# Editing a nanobody against a Bdellovibrionota histidine kinase

The site on this Bdellovibrionota histidine kinase poses a problem of mixed chemistry. Its helices present acidic side chains, while its loops offer basic residues, threonines and small nonpolar groups. A binder has to meet charges of both signs and compensate polar groups for the water they lose on contact. All the structures and binding effects described here are computed by a predictive model, and none is measured at the bench.

The target sequence, which may be a single domain of the protein: MKHISVEEFTTPAVHVVDQNASIDIAFKIMKDNGIRHLPVSDGNQIVGIISERDVMSIYGKSWCDGVLVKDFMNESVLAVNKDDSLGEVAYQLSSNKVGSAIVLNNRNRVYGIFTVTDALNALVEVFVDDAYKRSDLRN

The starting binder, a nanobody of 114 residues: QVQLVESGGGLVQAEGSLRLSCLVSGDISGDNTLGWYRQAPGKQREFVARIASDGDTKYADSVRGRFTISKDNSKKTLYLQMGSLQPEDTAVYYCRLKTEDTYWGQGTQVTVSS

Predicted complex (target, then binder):
Amino acid sequence: MKHISVEEFTTPAVHVVDQNASIDIAFKIMKDNGIRHLPVSDGNQIVGIISERDVMSIYGKSWCDGVLVKDFMNESVLAVNKDDSLGEVAYQLSSNKVGSAIVLNNRNRVYGIFTVTDALNALVEVFVDDAYKRSDLRN
Amino acid sequence: QVQLVESGGGLVQAEGSLRLSCLVSGDISGDNTLGWYRQAPGKQREFVARIASDGDTKYADSVRGRFTISKDNSKKTLYLQMGSLQPEDTAVYYCRLKTEDTYWGQGTQVTVSS
């Protein structure tokens, strides 16, 4: 089996939000850029991941004024390198029971976010798409 | 949804050159990775090249030094400049866009005759 890096199936993340930013700022970044997950920083390191689903659960409600990203972010951060094996990273998501990982480049800066959905899409691209294109298995 | 349309494929003699284009219906300046894959008859689809959102490029060993990936954000177009083509480069070439979702083009045939 050829080596497939997690990078190939990782959603790039050029945007990072501060943990003390308002939920409104996080939502605007997501909406303006068409993204559903944001890495969260404390100024020094990534301390969480916040999703569109997290933000949408409270967005637009009158009591959410002043609510901070750190109040809703997922703090269970698994970090991996972009060159790590796709299969090994998928295993780490499963064994650590987390829905996503922060993917770092070789300079320990955020490259992107790799999610369980990305892992499922990778299975489709690598194994299912080949099976469908090789219809001779049925004919 | 986002659509990808490849063009520029065709028949070319060995040692020749070809430029593939991939027109994307959506913005390509943000959080995404664009790439080229290829599939020869009877083989699995394989990675050829990708360009990351920061402009960083990566190539398969089999094409490094001969192929150049690039994009033009204003034209929403991904390119693959293929040089020193060999018969083993014969394949259907696919454009791929990775955002939080994955989008594929229909493919364009490249045939390199000896």

Numbering runs sequentially along each chain, with no antibody scheme applied. In the starting model, the binder's CDR3 loop forms salt bridges from R96 to target E125, from K98 to target D118, and from E100 and D101 to target R36. In CDR2, R50 and K58 pair with target E7, and in CDR1, D31 meets target V14, H15 and I35.

Each trial edits the binder and is compared with the parent, the best design up to that point.

## Trial 1: D54N

D54N is predicted to diminish binding sharply. Binder D54, in CDR2, has no lasting contact with the target, yet replacing its carboxylate with a neutral amide leaves the model unable to place the nanobody reliably. The contacts do not explain this result. The starting design remains the parent.

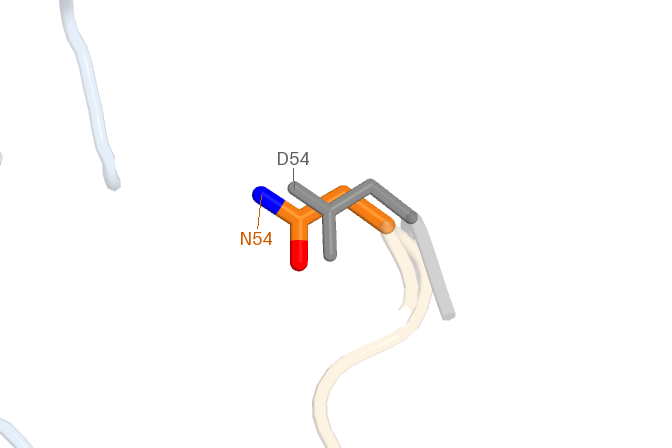
Binder edit D54N, with the old side chain in gray and the new one in orange; target residues, blue in these close-ups, are too distant to be drawn here. These views use one predicted model apiece and draw its polar contacts as dashes; a bond that most other predictions lack is treated as absent in the text.

## Trial 2: K98N

With K98N, computed binding goes far down. In the parent, binder K98 lies against target F9 and T10, hydrogen-bonds to T11 and forms a salt bridge with D118. The variant has no dependable binding geometry. Asparagine is shorter and uncharged, so it probably supplies neither the reach nor the charge pairing of lysine. The edit is dropped.

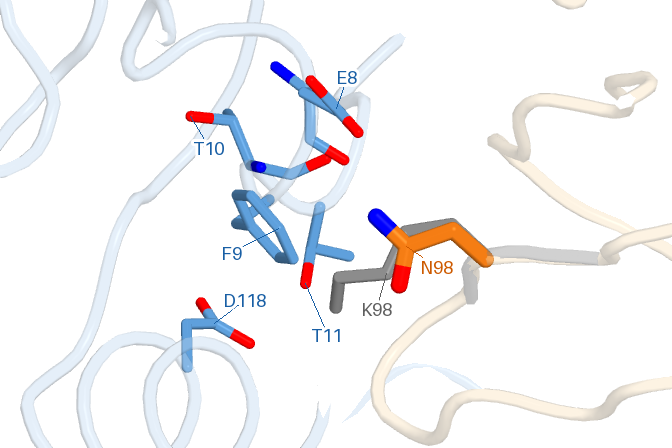
K98N overlaid on the parent's pose, with target E8, F9, T10, T11 and D118.

## Trial 3: D31R

D31R brings a large predicted loss. Binder D31 rests against target V14 and I35 and hydrogen-bonds to H15 and the V14 backbone. With arginine, the model settles on no convincing complex. A long cation may fit poorly where a short hydrogen-bond acceptor sat, although size and charge cannot be separated here. The parent keeps D31.

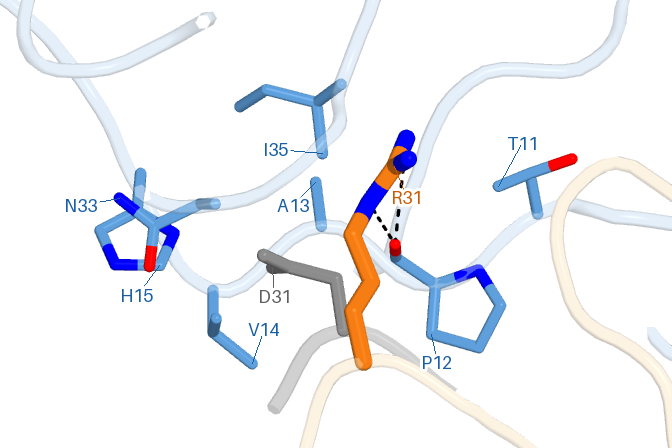
D31R beside target residues including P12, V14, H15 and I35.

## Trial 4: S29F+G30R+K58S

Predicted binding is stronger with S29F+G30R+K58S. Binder positions 29 and 30, in CDR1, have no persistent target contact before or after. At binder position 58, the salt bridge to target E7 gives way to a glancing contact from serine.

Elsewhere, binder R50 gains packing against target E7 and E8, while binder D31 loses its hydrogen bonds to target V14 and H15 and its contact with I35. Removing the lysine may let R50 settle closer to the acidic pair, but no single edit can be credited. All three carry forward in the new parent.

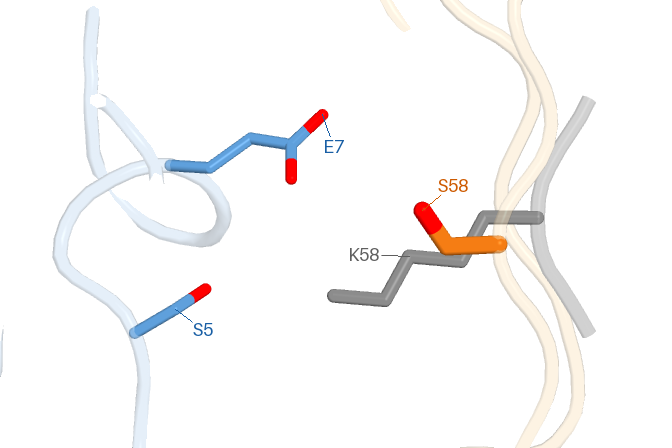
K58S with target S5 and E7.

## Trial 5: S58D

S58D leaves computed binding about level. Binder S58 only grazes target E7, and aspartate puts a negative charge near that glutamate. Repulsion might be expected, so the lack of a clear penalty suggests that water or side-chain movement softens it. The parent retains serine.

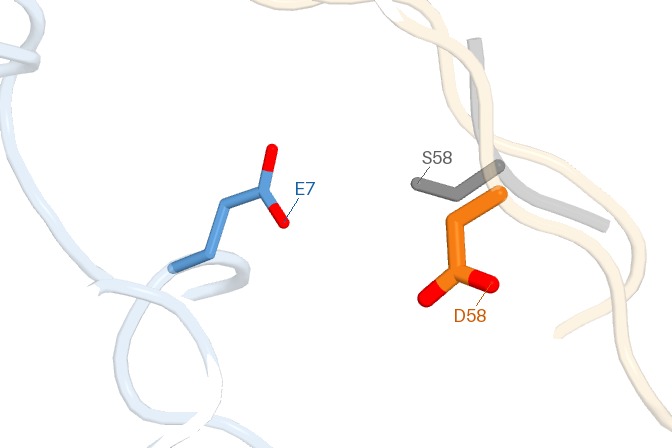
S58D next to target E7.

## Trial 6: K98E

K98E makes the nanobody much less likely to bind, by the model. The parent's K98 lies along target F9 and T10 and pairs with D118, whereas the variant cannot be positioned with confidence. Glutamate would face that aspartate with a like charge, plausibly turning attraction into repulsion. Lysine stays.

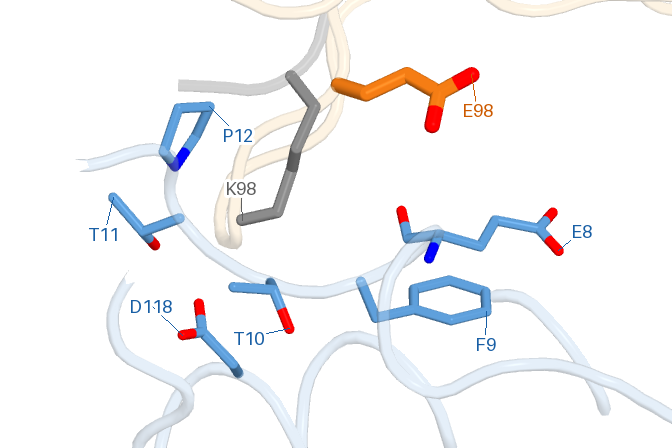
K98E superimposed on the parent's pose, near target F9, T10, T11 and D118.

## Trial 7: D54N

D54N, now made on the parent from trial 4, again gives a large predicted loss. Binder D54 here skims target N105 and R109, and the asparagine variant has no reliable placement. A weak attraction to target R109 is conceivable, but such marginal contacts hardly account for the size of the effect. The edit is discarded.

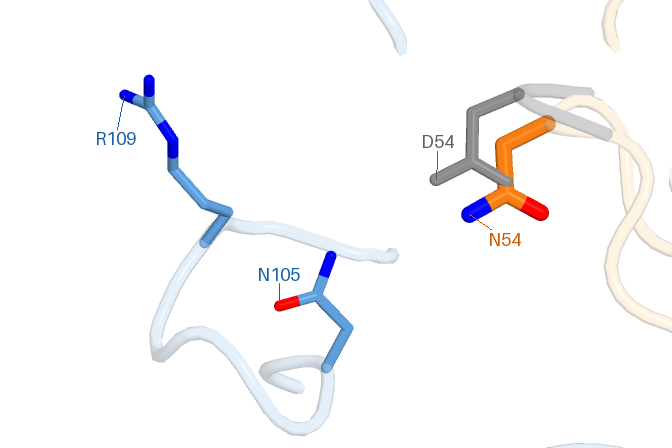
D54N with target N105 and R109.

## Trial 8: N32F+K98S+E100L

Computed binding goes down steeply with N32F+K98S+E100L. In the parent, binder N32 just reaches target P12, binder K98 pairs with target D118, and binder E100 engages both the side chain and backbone of target R36 while lying against T11 and I35.

No credible complex emerges for the variant. Removing the charged partners of target D118 and R36 is a likely cause, though the earlier results at binder position 98 suggest that losing the lysine could be enough. None of these edits is kept.

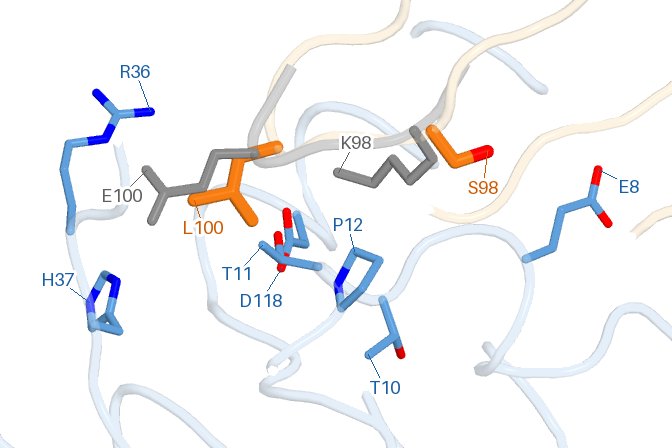
E100L and K98S laid onto the parent's pose, with target T10, T11, R36, H37 and D118.

## Trial 9: T99G

T99G is predicted to boost binding. This CDR3 position makes only light contact with target T11 and P12 as either residue, and binder R50 loses its packing against target E8, so the contacts offer no clear reason. Glycine allows backbone angles that a branched threonine disfavors, which might ease the loop between binder K98 and E100. G99 becomes part of the parent.

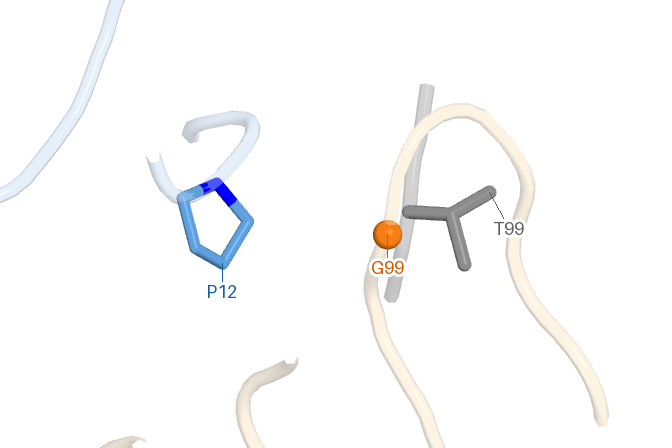
T99G beside target P12.

## Trial 10: T33F+K98R+E100L

For T33F+K98R+E100L, predicted binding is far weaker, and the nanobody shifts on the target. Binder F33 trades the threonine's hydrogen bond to target Y111 for packing against T10, P12 and Y111. Binder R98 retains the links to target D118 and T11, but hydrogen-bonds to the backbone of F9 and T10 where lysine packed against them. Binder L100 contacts target G34 and I35 and gives up the glutamate's hold on R36.

The new nonpolar contacts apparently fail to offset what is disturbed. Losing the grip on target R36 is one candidate cause, but the edits are not tested separately. The parent is unchanged.

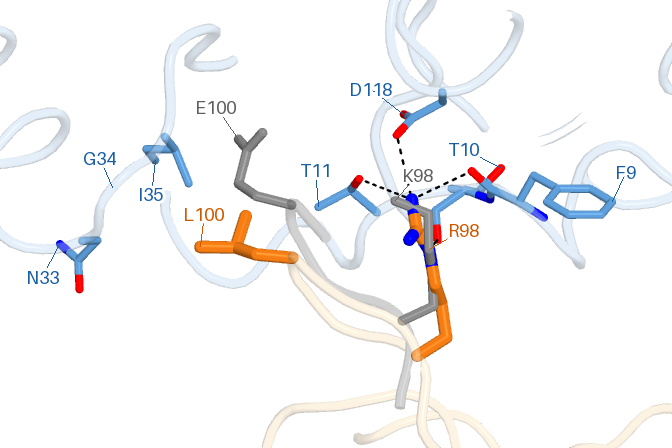
K98R and E100L among target F9, T10, T11, G34, I35 and D118.

## Trial 11: K98W

K98W produces a severe predicted loss. Binder K98 combines packing against target F9 and T10 with polar bonds to T11 and D118, and the model finds no trustworthy arrangement with tryptophan in its place. The ring offers ample nonpolar surface, but it is bulky and uncharged. With the asparagine and glutamate results, this suggests a preference for a slender, positive side chain. K98 is retained.

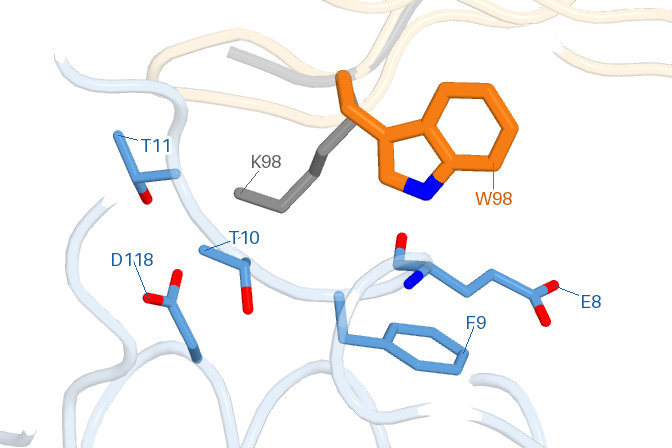
K98W overlaid on the parent's pose, with target E8, F9, T10, T11 and D118.

## Trial 12: S53A

With S53A, computed binding goes up. Both serine and alanine at this CDR2 position brush target V14, and binder R50 regains its packing against target E8. Removing a hydroxyl beside a valine may reduce the cost of excluding water, although the direct contact is too faint to establish that. A53 carries forward.

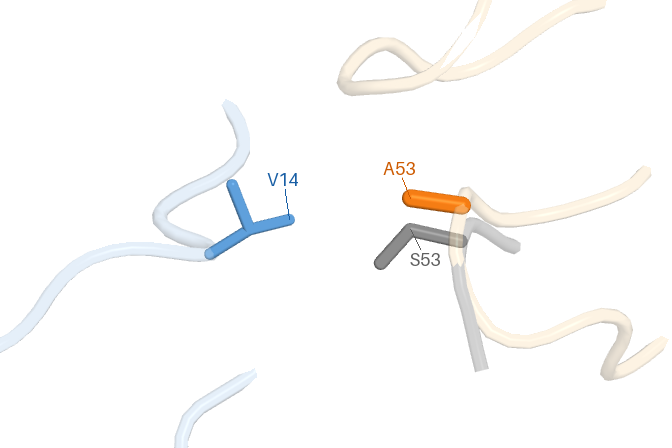
S53A near target V14.

## Trial 13: T33L

T33L makes the design more likely to bind, by the model. This CDR1 residue gives up a hydrogen bond to target Y111 and instead lies against target E7 and E8. Binder D56 gains a salt bridge to target K82, while binder A52 loses its packing against target Y111.

Glutamates have methylene groups beneath their charged tips, and leucine may suit that nonpolar surface. The new salt bridge could also contribute. The L33 variant becomes the parent.

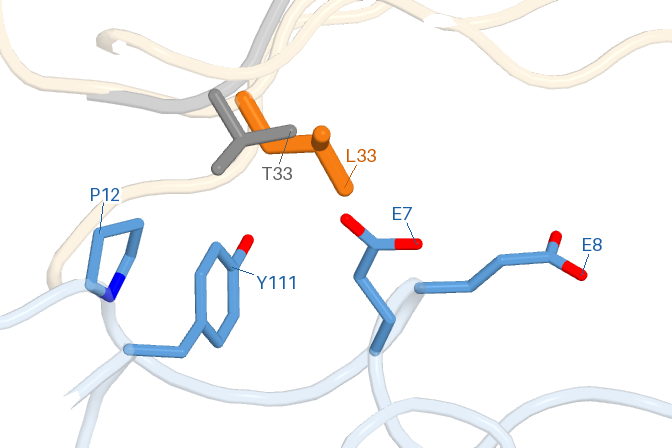
T33L with target E7, E8, P12 and Y111.

## Trial 14: D54N

On this parent, D54N leaves predicted binding essentially unchanged. Binder D54 lightly contacts target N105, and asparagine skims both N105 and R107. Binder D56 switches its salt bridge from target K82 to R107, and binder R50 adds a hydrogen bond to target S5.

The same edit brings large predicted losses in trials 1 and 7, so its effect depends on the surrounding sequence. The intervening edits may make the interface more tolerant. With no gain to carry forward, D54 stays.

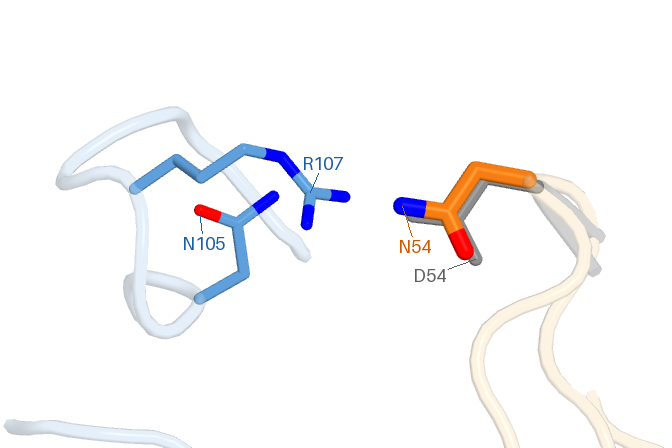
D54N alongside target N105 and R107.

## Trial 15: D54E+S58L+G99F

D54E+S58L+G99F is predicted to diminish binding greatly. In the parent, binder D54 and S58 sit at the fringe of target N105 and E7, respectively, and the backbone of binder G99 hydrogen-bonds to target T11. The variant yields no well-defined complex. Phenylalanine could crowd or restrict CDR3, consistent with the gain from glycine, but the other edits may share responsibility. All three are dropped.

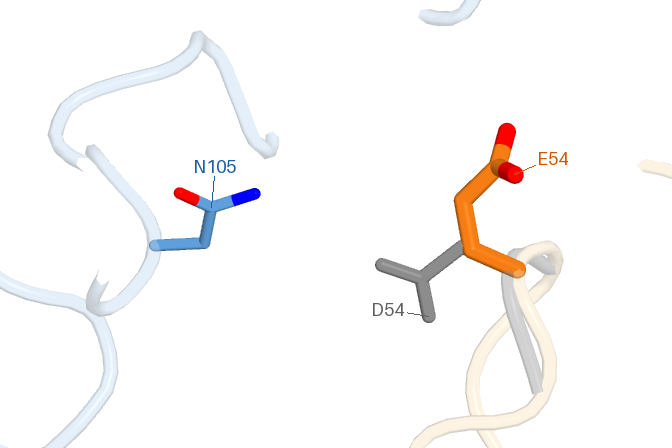
D54E superimposed on the parent's pose, beside target N105.

## Trial 16: R96L

Predicted binding is much weaker after R96L. Binder R96, in CDR3, ties separate parts of the target together through a hydrogen bond to the E8 backbone and a salt bridge with E125. A leucine side chain can form neither, which probably explains why the model no longer places the nanobody securely. The parent keeps arginine.

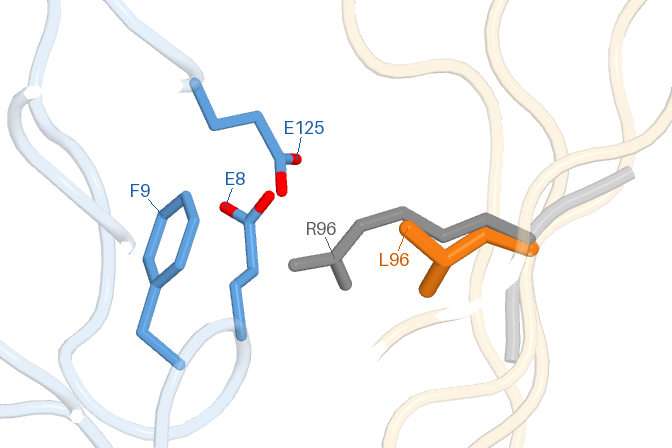
R96L laid onto the parent's pose, with target E8, F9 and E125.

## Trial 17: L33I+A53T+G99S

L33I+A53T+G99S gives a predicted loss. Binder I33 rests against target P12 and Y111 instead of E7 and E8. Binder T53 packs against target P12 and V14, and binder N32 also gains contact with that proline. Binder S99 only grazes target T11 and P12, without the glycine's backbone hydrogen bond.

Extra packing around target P12 seems not to repay the contacts given up, though the share of each edit is unknown. The parent stands.

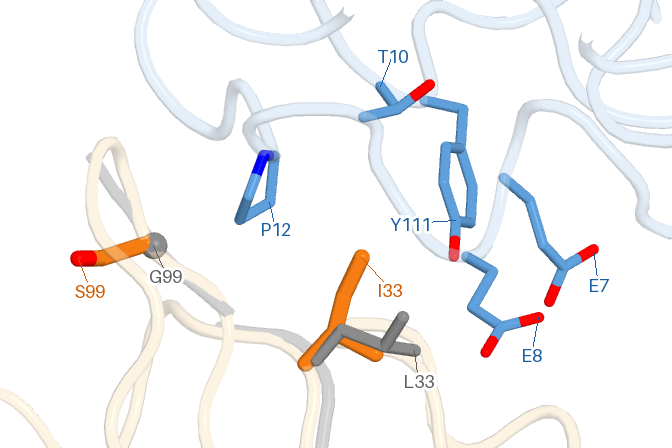
L33I and G99S with target E7, E8, T10, P12 and Y111.

## The design with S29F+G30R+T33L+S53A+K58S+T99G

The best design overall is the one made in trial 13. Its predicted binding is far stronger than that of the starting nanobody, and its interface is modelled with confidence.

Its sequence: QVQLVESGGGLVQAEGSLRLSCLVSGDIFRDNLLGWYRQAPGKQREFVARIAADGDTSYADSVRGRFTISKDNSKKTLYLQMGSLQPEDTAVYYCRLKGEDTYWGQGTQVTVSS

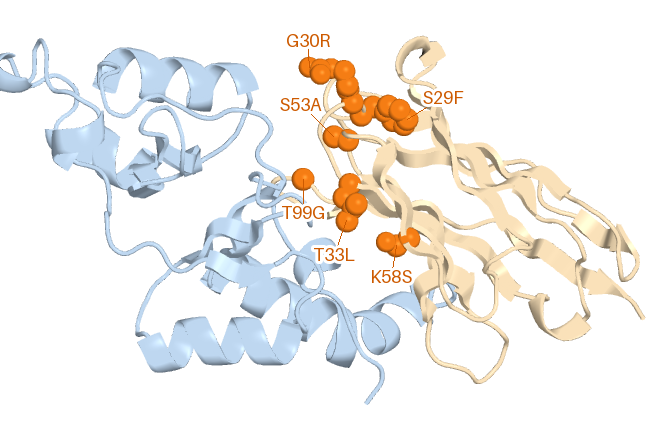
The whole final complex, with the target in pale blue, the binder in pale orange and the side chains that differ from the start as orange spheres.

## What this target wants from a binder

The predictions favor a CDR3 with charges matched to the site. Binder position 96 favors arginine, spanning target E125 and the E8 backbone. Binder position 98 favors lysine, which lies along target F9 and T10 and bonds to T11 and D118. Glutamate at binder position 100 complements target R36, although it is only ever edited together with K98, so its own weight is uncertain. Between these residues, glycine is favored over threonine at binder position 99.

Around target E7 and E8, the favored design combines charge pairing from binder R50, a hydrogen bond from binder Y37 and nonpolar packing from binder L33. Near target V14, it keeps binder D31 and prefers alanine to serine at position 53. Binder D56 pairs with target K82 and binder W104 lies against target E125, but like R50 and Y37, these residues are not tested by editing.

The predictions argue against neutralizing binder R96 or K98, reversing the charge at 98, or placing arginine at 31. Binder position 58 accepts serine or aspartate about equally, while neutralizing D54 is costly in some backgrounds despite its marginal contacts. Added hydrophobic bulk fares poorly in every trial that puts it in CDR3, so the model favors keeping that loop's charged contacts and refining the fit in CDR1 and CDR2.